Engineer: The target is a 2Fe-2S ferredoxin from Aphanothecaceae.

Target sequence: MSRTPKIDETFSVTLINEKRDLDKTILVSEREIILDIAEQEQLKLPYSCRAGACIDCLGKVVKGQVDQSEKALEFLKPDELKAGYVLLCACSPRSDCVIETHQAEELFGED

Starting nanobody, numbered sequentially along the chain: EVQLVESGGGLVQAGGSLRLSCAASGFTISDYYFTWYRQAPGKEREWVAAINSDGNTAYADSVKGRFTISRDNSKNTVYLQMNSLKPEDTAVYYCNVVDLSLSGRVRMYWGQGTQVTVSS

Backbone model:
Amino acid sequence: MSRTPKIDETFSVTLINEKRDLDKTILVSEREIILDIAEQEQLKLPYSCRAGACIDCLGKVVKGQVDQSEKALEFLKPDELKAGYVLLCACSPRSDCVIETHQAEELFGED
Amino acid sequence: EVQLVESGGGLVQAGGSLRLSCAASGFTISDYYFTWYRQAPGKEREWVAAINSDGNTAYADSVKGRFTISRDNSKNTVYLQMNSLKPEDTAVYYCNVVDLSLSGRVRMYWGQGTQVTVSS
Repeated sequence: MSRTPKIDETFSVTLINEKRDLDKTILVSEREIILDIAEQEQLKLPYSCRAGACIDCLGKVVKGQVDQSEKALEFLKPDELKAGYVLLCACSPRSDCVIETHQAEELFGED
Repeated sequence: EVQLVESGGGLVQAGGSLRLSCAASGFTISDYYFTWYRQAPGKEREWVAAINSDGNTAYADSVKGRFTISRDNSKNTVYLQMNSLKPEDTAVYYCNVVDLSLSGRVRMYWGQGTQVTVSS
């Protein structure tokens, strides 16, 4: 059985949302998915697909860099990517980050 | 004013087909993302399928190969073709649009849903 020591770089990911009183920093490695770690830390972030194909998990990177899956990069438009939008279920940090969560505000009924 | 109206639901026997429609008014759908969700009684809302503004699609594993999402910009309508229906597909189906405006707030608008019931 091969044992190769490997140390993934770990970053501070700060998840914020003023309306929800969210200001929580979690430690996420470069190979881990941000939403997965947030869930392990008992944070209730929105998601549905976990495949980078829906908007439920939409966040916005305020500071830092993330790497998004190929599917997420195809789903969001280039201007939205430049604006910092990310799908939290399909991204991992590449630096210490600050990310605004709950970026898709749900509205039911237009009456 | 933005409205989404789902239609096409009903009662169908297992193995049958239904075509759901999501008719949009108050905006033109060509630049927007659309998603179908469903919710069965006592269960959490489940993502079903999505289509982006370029026509790229994605499906939940539970429906892949049986359901097809599509858009017809000339009719301002998004569709969900549901084939080979199973009792497990019974749910209220919701259409959702995301207004991901670069100059404004990101908003998700929901329709009121259409009931699909699949009998065994």

All structures and binding changes here are computed predictions, not laboratory measurements.

The first round combines V98W and M108I in the binder's CDR3. V98 rests on target I55, while M108 touches target A104 and E106 and makes backbone hydrogen bonds with E105 and L107. What happens?

Analyst: The pair is expected to leave affinity about the same, so the starting design remains the parent, the best design so far. W98 reaches target F75 as well as I55, but I108 only packs on L107, and binder Y37 and V106 lose some packing. Gains and losses may cancel.

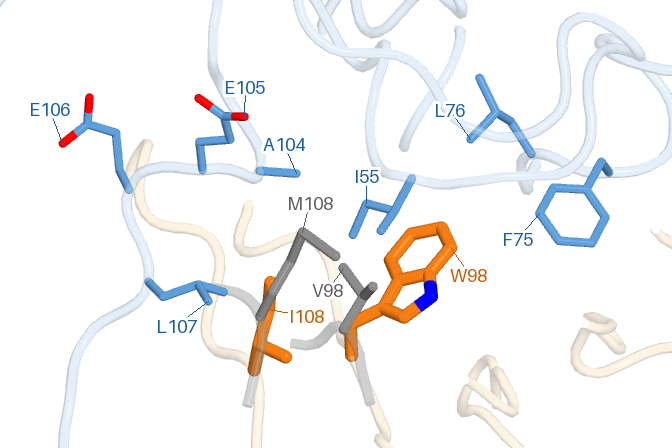
V98W and M108I near target I55, F75 and L107, with old side chains gray, new ones orange and target residues blue. The close-ups each come from a single predicted structure, whose polar contacts are dashed; the text follows the consensus of the predictions, so the two can differ.

Engineer: What about V98A, shrinking the side chain against target I55?

Analyst: Predicted affinity holds steady, and the parent stays. Alanine still touches I55, and binder L100 now packs on target I55 and L58, perhaps compensating for the smaller residue.

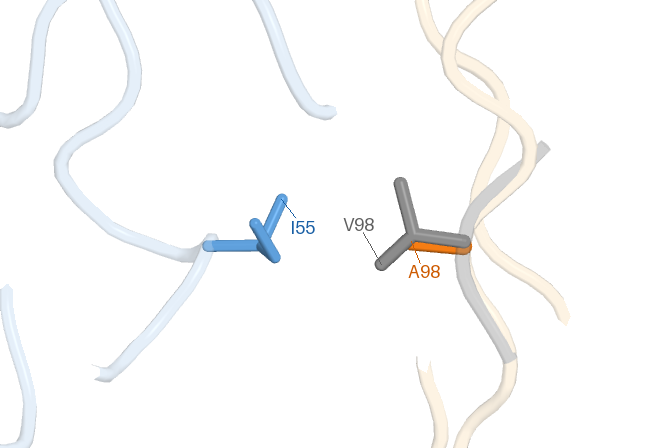
V98A beside target I55.

Engineer: In CDR3, L102 lies against target D79. How does L102G fare?

Analyst: No real change in affinity is expected, so it isn't kept. Glycine has no lasting target contact, which suggests that a leucine beside a charged aspartate contributes little.

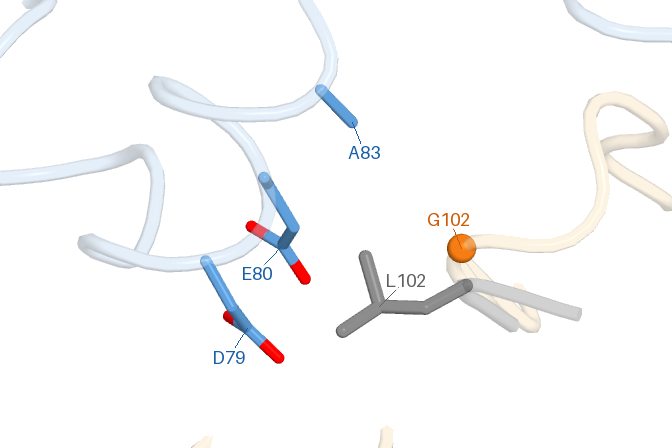
L102G near target D79, E80 and A83.

Engineer: Next come N52Y in CDR2 and L100R in CDR3. N52 touches target F75, and L100 sits against target E80 and Y85.

Analyst: Together they are expected to reduce affinity and are discarded. No reliable binding arrangement emerges. Tyrosine might crowd F75, or arginine might suit Y85 poorly, but neither substitution can be blamed individually.

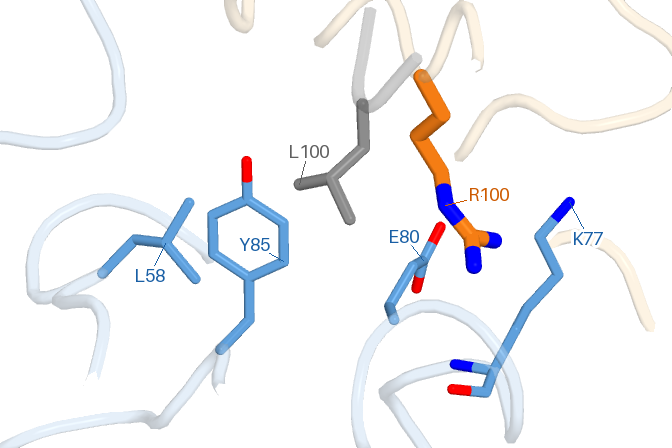
L100R laid onto the parent's pose, with target L58, K77, E80 and Y85.

Engineer: CDR3's V106 nestles among target L58, Y85, Q103 and A104, and its backbone bonds to E105. What does V106L do?

Analyst: It is expected to reduce affinity, so valine stays. The variant's placement on the target is uncertain. Leucine is also hydrophobic, so shape is the likelier problem: it is longer, and lacks the branch near the backbone that helps valine favor an extended chain.

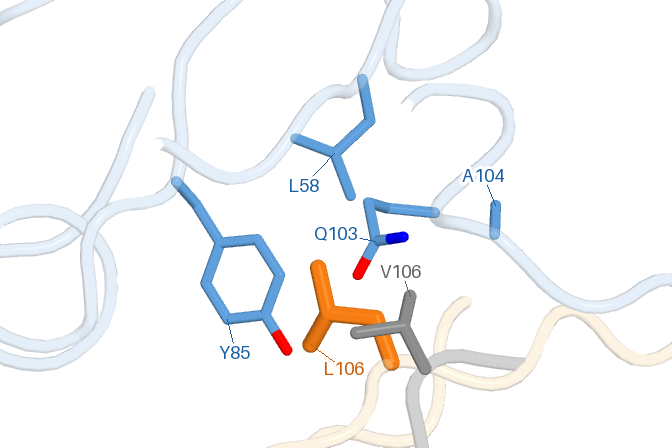
V106L among target L58, Y85, Q103 and A104.

Engineer: And L100E, at the binder position touching target E80 and Y85?

Analyst: Predicted affinity falls, and the parent is retained. There is no dependable pose to inspect, but glutamate would plausibly repel E80 while giving up leucine's nonpolar packing on Y85.

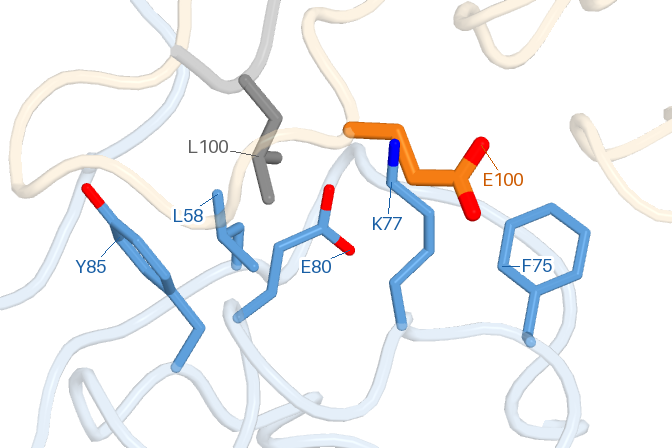
L100E laid onto the parent's pose, with target L58, F75, K77, E80 and Y85.

Engineer: The binder's R107, in CDR3, leans on target L107. Does R107Q matter?

Analyst: Affinity is expected to be much the same, and the substitution isn't adopted. Glutamine touches L107 too, so this contact probably uses the side chain's carbon stem more than its charge.

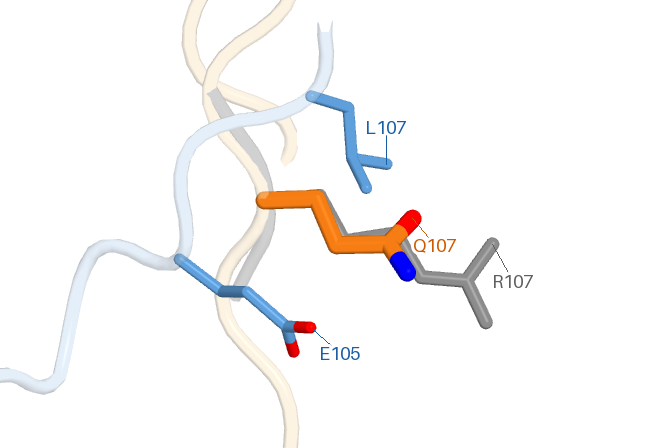
R107Q near target E105 and L107.

Engineer: What if binder L102, next to target D79, is changed by L102K?

Analyst: The parent stands, with no appreciable shift in predicted affinity. Despite the opposite charges, lysine forms no stable contact with D79. Binder Y33 also loses its contacts with target E80 and its hydrogen bond to F75's backbone, apparently at little net cost.

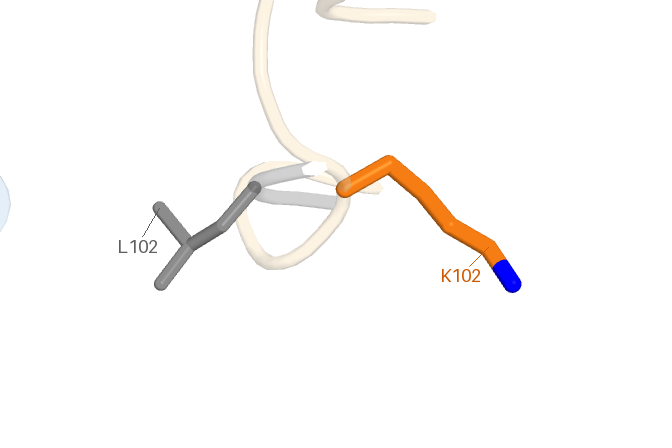
L102K, with the old binder laid onto the new pose.

Engineer: Now take Y32K in CDR1 with T57G in CDR2. Y32 has no persistent target contact, and T57 only grazes target K71.

Analyst: This pair is expected to enhance affinity, and it becomes the parent. Neither new residue holds onto the target, while binder R107 loses its packing and M108 its backbone hydrogen bonds. The contacts don't explain the gain, and the two substitutions' effects can't be separated.

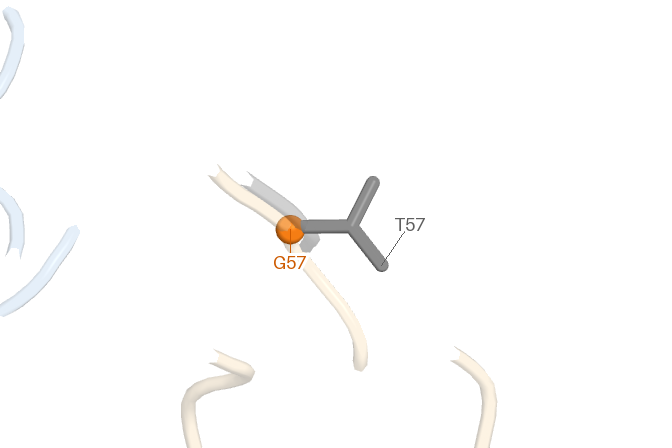
T57G in the binder's CDR2.

Engineer: How about I51F with L100V? I51, in CDR2, brushes target F75, and L100 in this parent packs on target E80.

Analyst: Expected affinity is essentially unchanged, so neither is carried forward. F51 still only skims F75, and V100 touches E80 and Y85. The CDR3 contacts lost in the previous round return, but binder N52 loses a hydrogen bond to F75's backbone and binder A58 loses its packing on target A53. In this combination, a smaller hydrophobic residue seems acceptable at 100.

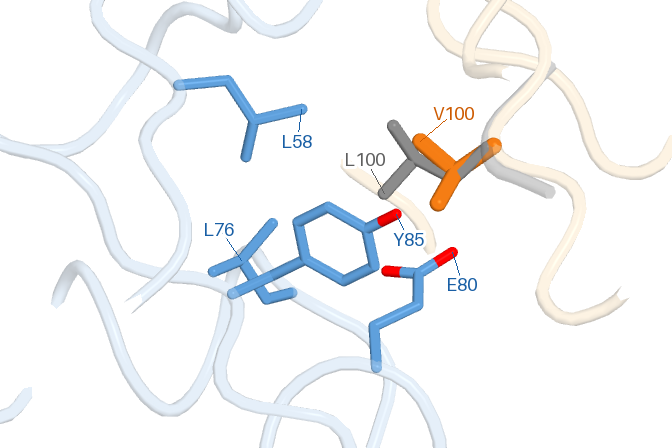
L100V with target L58, L76, E80 and Y85.

Engineer: CDR2's N56 has only a glancing contact with target F75. What follows from N56R?

Analyst: The substitution is expected to reduce affinity and is dropped. The binder has no convincing position on the target, leaving the cause unclear. A long, charged side chain may disturb the CDR2 turn.

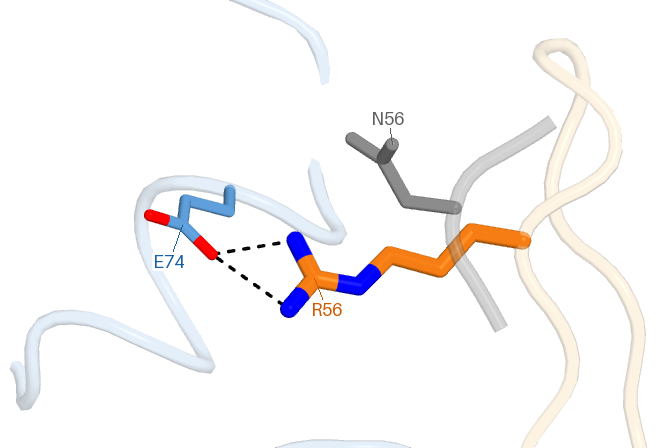
N56R near target E74.

Engineer: Binder A58, also in CDR2, packs against target A53. What about A58G?

Analyst: That is expected to enhance affinity, giving a new parent. Glycine only just reaches A53, so added packing there isn't the explanation. Removing the methyl group may let CDR2 settle more comfortably.

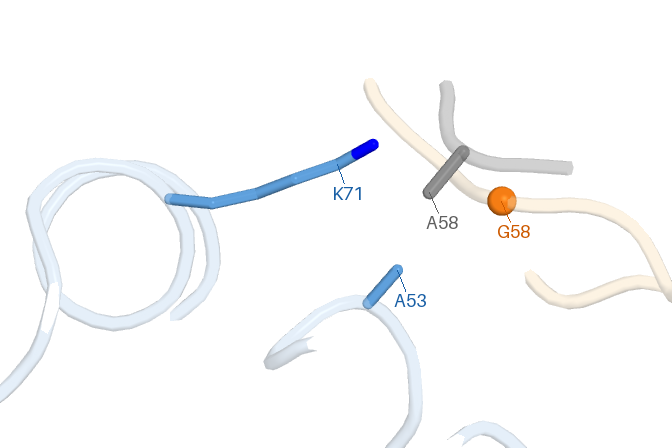
A58G near target A53 and K71.

Engineer: V98A comes up again, on this parent, where valine still rests on target I55.

Analyst: This time it is expected to enhance affinity, and it is kept. Alanine now makes only slight contact with I55. Less bulk may suit the altered CDR1 and CDR2, though the contacts don't show why. A substitution that is neutral in one background can help in another.

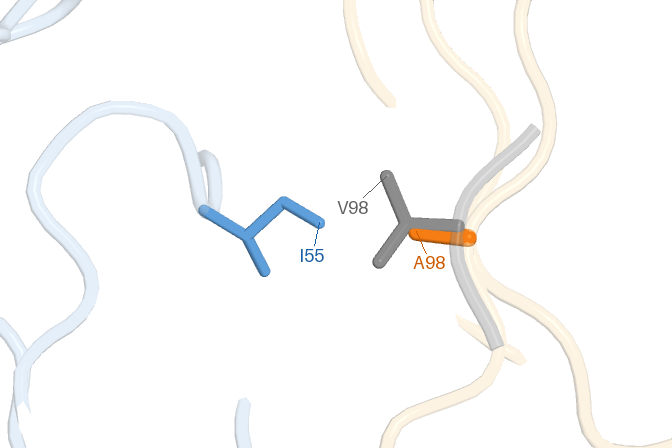
V98A next to target I55.

Engineer: Binder N52 packs on target F75 and hydrogen-bonds to its backbone. How does N52T do?

Analyst: It is expected to reduce affinity sharply, so asparagine remains. No trustworthy pose is found. Threonine is polar too, but it is shorter and branched, and probably cannot reproduce the amide's reach to the backbone while fitting against F75.

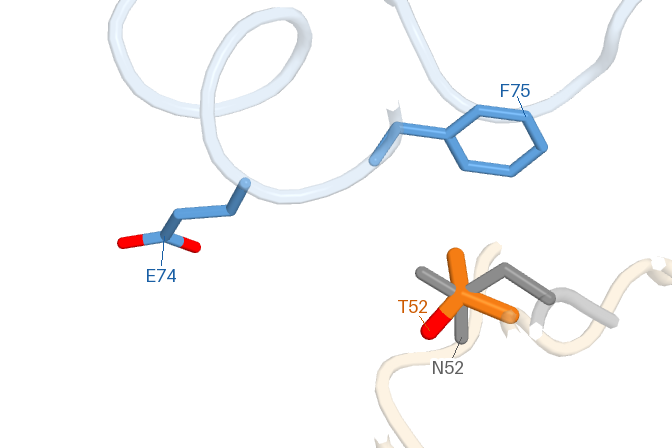
N52T near target E74 and F75.

Engineer: CDR1's Y33 contacts target I55, F75, L76 and E80, with hydrogen bonds to E80 and the backbones of F75 and K77. And Y33R?

Analyst: Lower affinity is predicted, and tyrosine stays. Arginine forms a salt bridge with E80 and keeps the I55 and F75 contacts, but loses L76 and the bond to K77. The pose shifts, and binder N52 loses its bond to F75. The charge pair apparently cannot replace a ring that both packs and positions a hydroxyl.

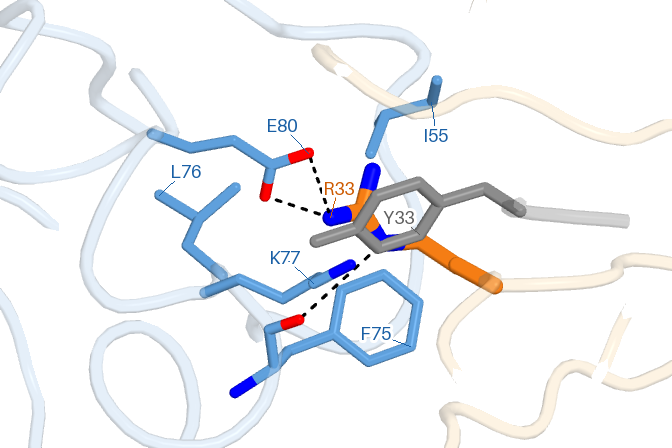
Y33R with target I55, F75, L76, K77 and E80.

Engineer: Its neighbor F34 has no sustained contact with the target. What does F34G bring?

Analyst: An expected enhancement of affinity, so this becomes the parent. Glycine doesn't engage the target either, but binder M108 gains packing on target L107. The effect is presumably indirect. This position usually faces a nanobody's core, so folding stability would need checking.

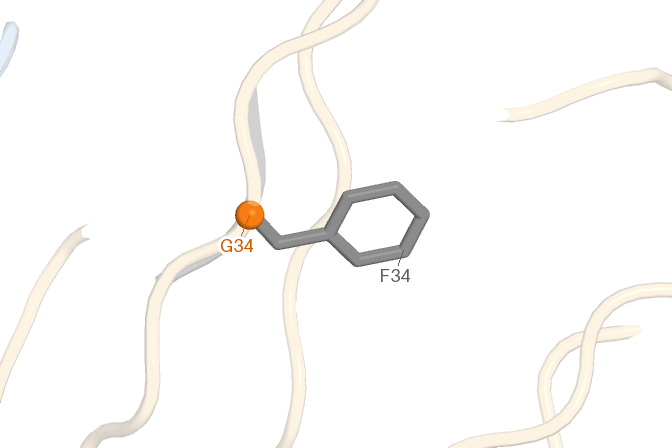
F34G in the binder's CDR1.

Engineer: Binder M108 now touches target A104 and L107. What of M108T?

Analyst: Predicted affinity scarcely moves, and methionine is retained. Threonine keeps L107 and trades A104 for E106, suggesting that this spot accepts different side chains.

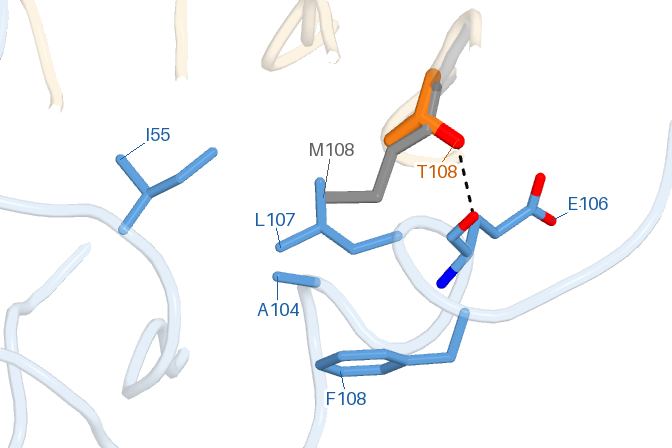
M108T with target I55, A104, E106, L107 and F108.

Engineer: CDR3's R105 has no regular target contact in this parent. Does R105H change anything?

Analyst: It is expected to be neutral for affinity and isn't kept. Histidine also stays clear of the target, so the position seems peripheral here.

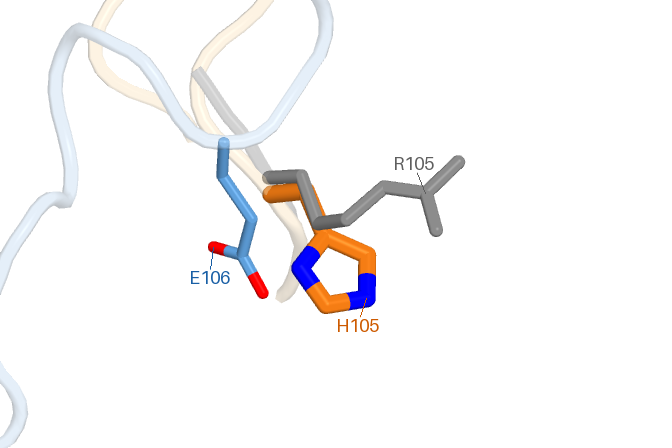
R105H near target E106.

Engineer: Which design comes out best overall?

Analyst: The one carrying Y32K, F34G, T57G, A58G and V98A. It is expected to bind far more strongly than the start, and its interface is predicted with confidence.

Its sequence is: EVQLVESGGGLVQAGGSLRLSCAASGFTISDKYGTWYRQAPGKEREWVAAINSDGNGGYADSVKGRFTISRDNSKNTVYLQMNSLKPEDTAVYYCNVADLSLSGRVRMYWGQGTQVTVSS

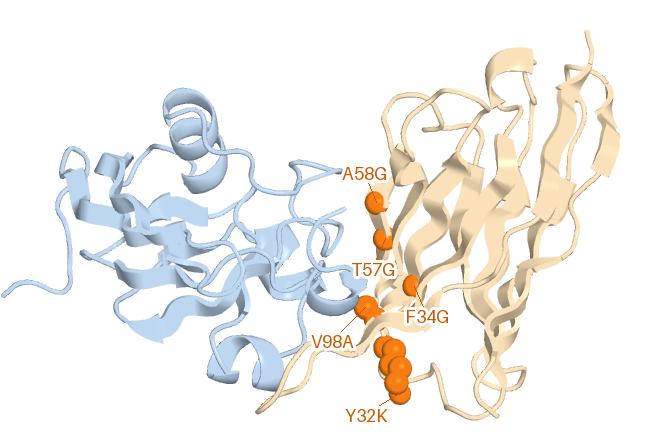
The final complex, with the target pale blue, the binder pale orange and the changed side chains as orange spheres.

Engineer: So what does this target want from a binder?

Analyst: The predictions favor tyrosine at binder 33, against target I55, F75, L76 and E80, and asparagine at 52, bonding to the backbones of target E74 and F75. They favor a hydrophobic residue at 100, beside target L58, E80 and Y85, and a compact valine at 106, against target Y85 and Q103. In the binder's framework, Y37 bonds to target D56 and W47 covers target S48, C49 and C54, though neither is varied here.

Around these anchors, small residues are favored: glycine at binder 34 and 58, and alanine at 98 once the other loops have changed. Lysine at 32 and glycine at 57 are supported only as a pair. Binder positions 102, 105, 107 and 108 tolerate the changes tried.

The predictions argue against threonine at 52, glutamate at 100, leucine at 106 and arginine at 33 or 56. Although the site has several acidic residues, preserving close packing and hydrogen bonds to the target's backbone looks more useful than adding positive charge.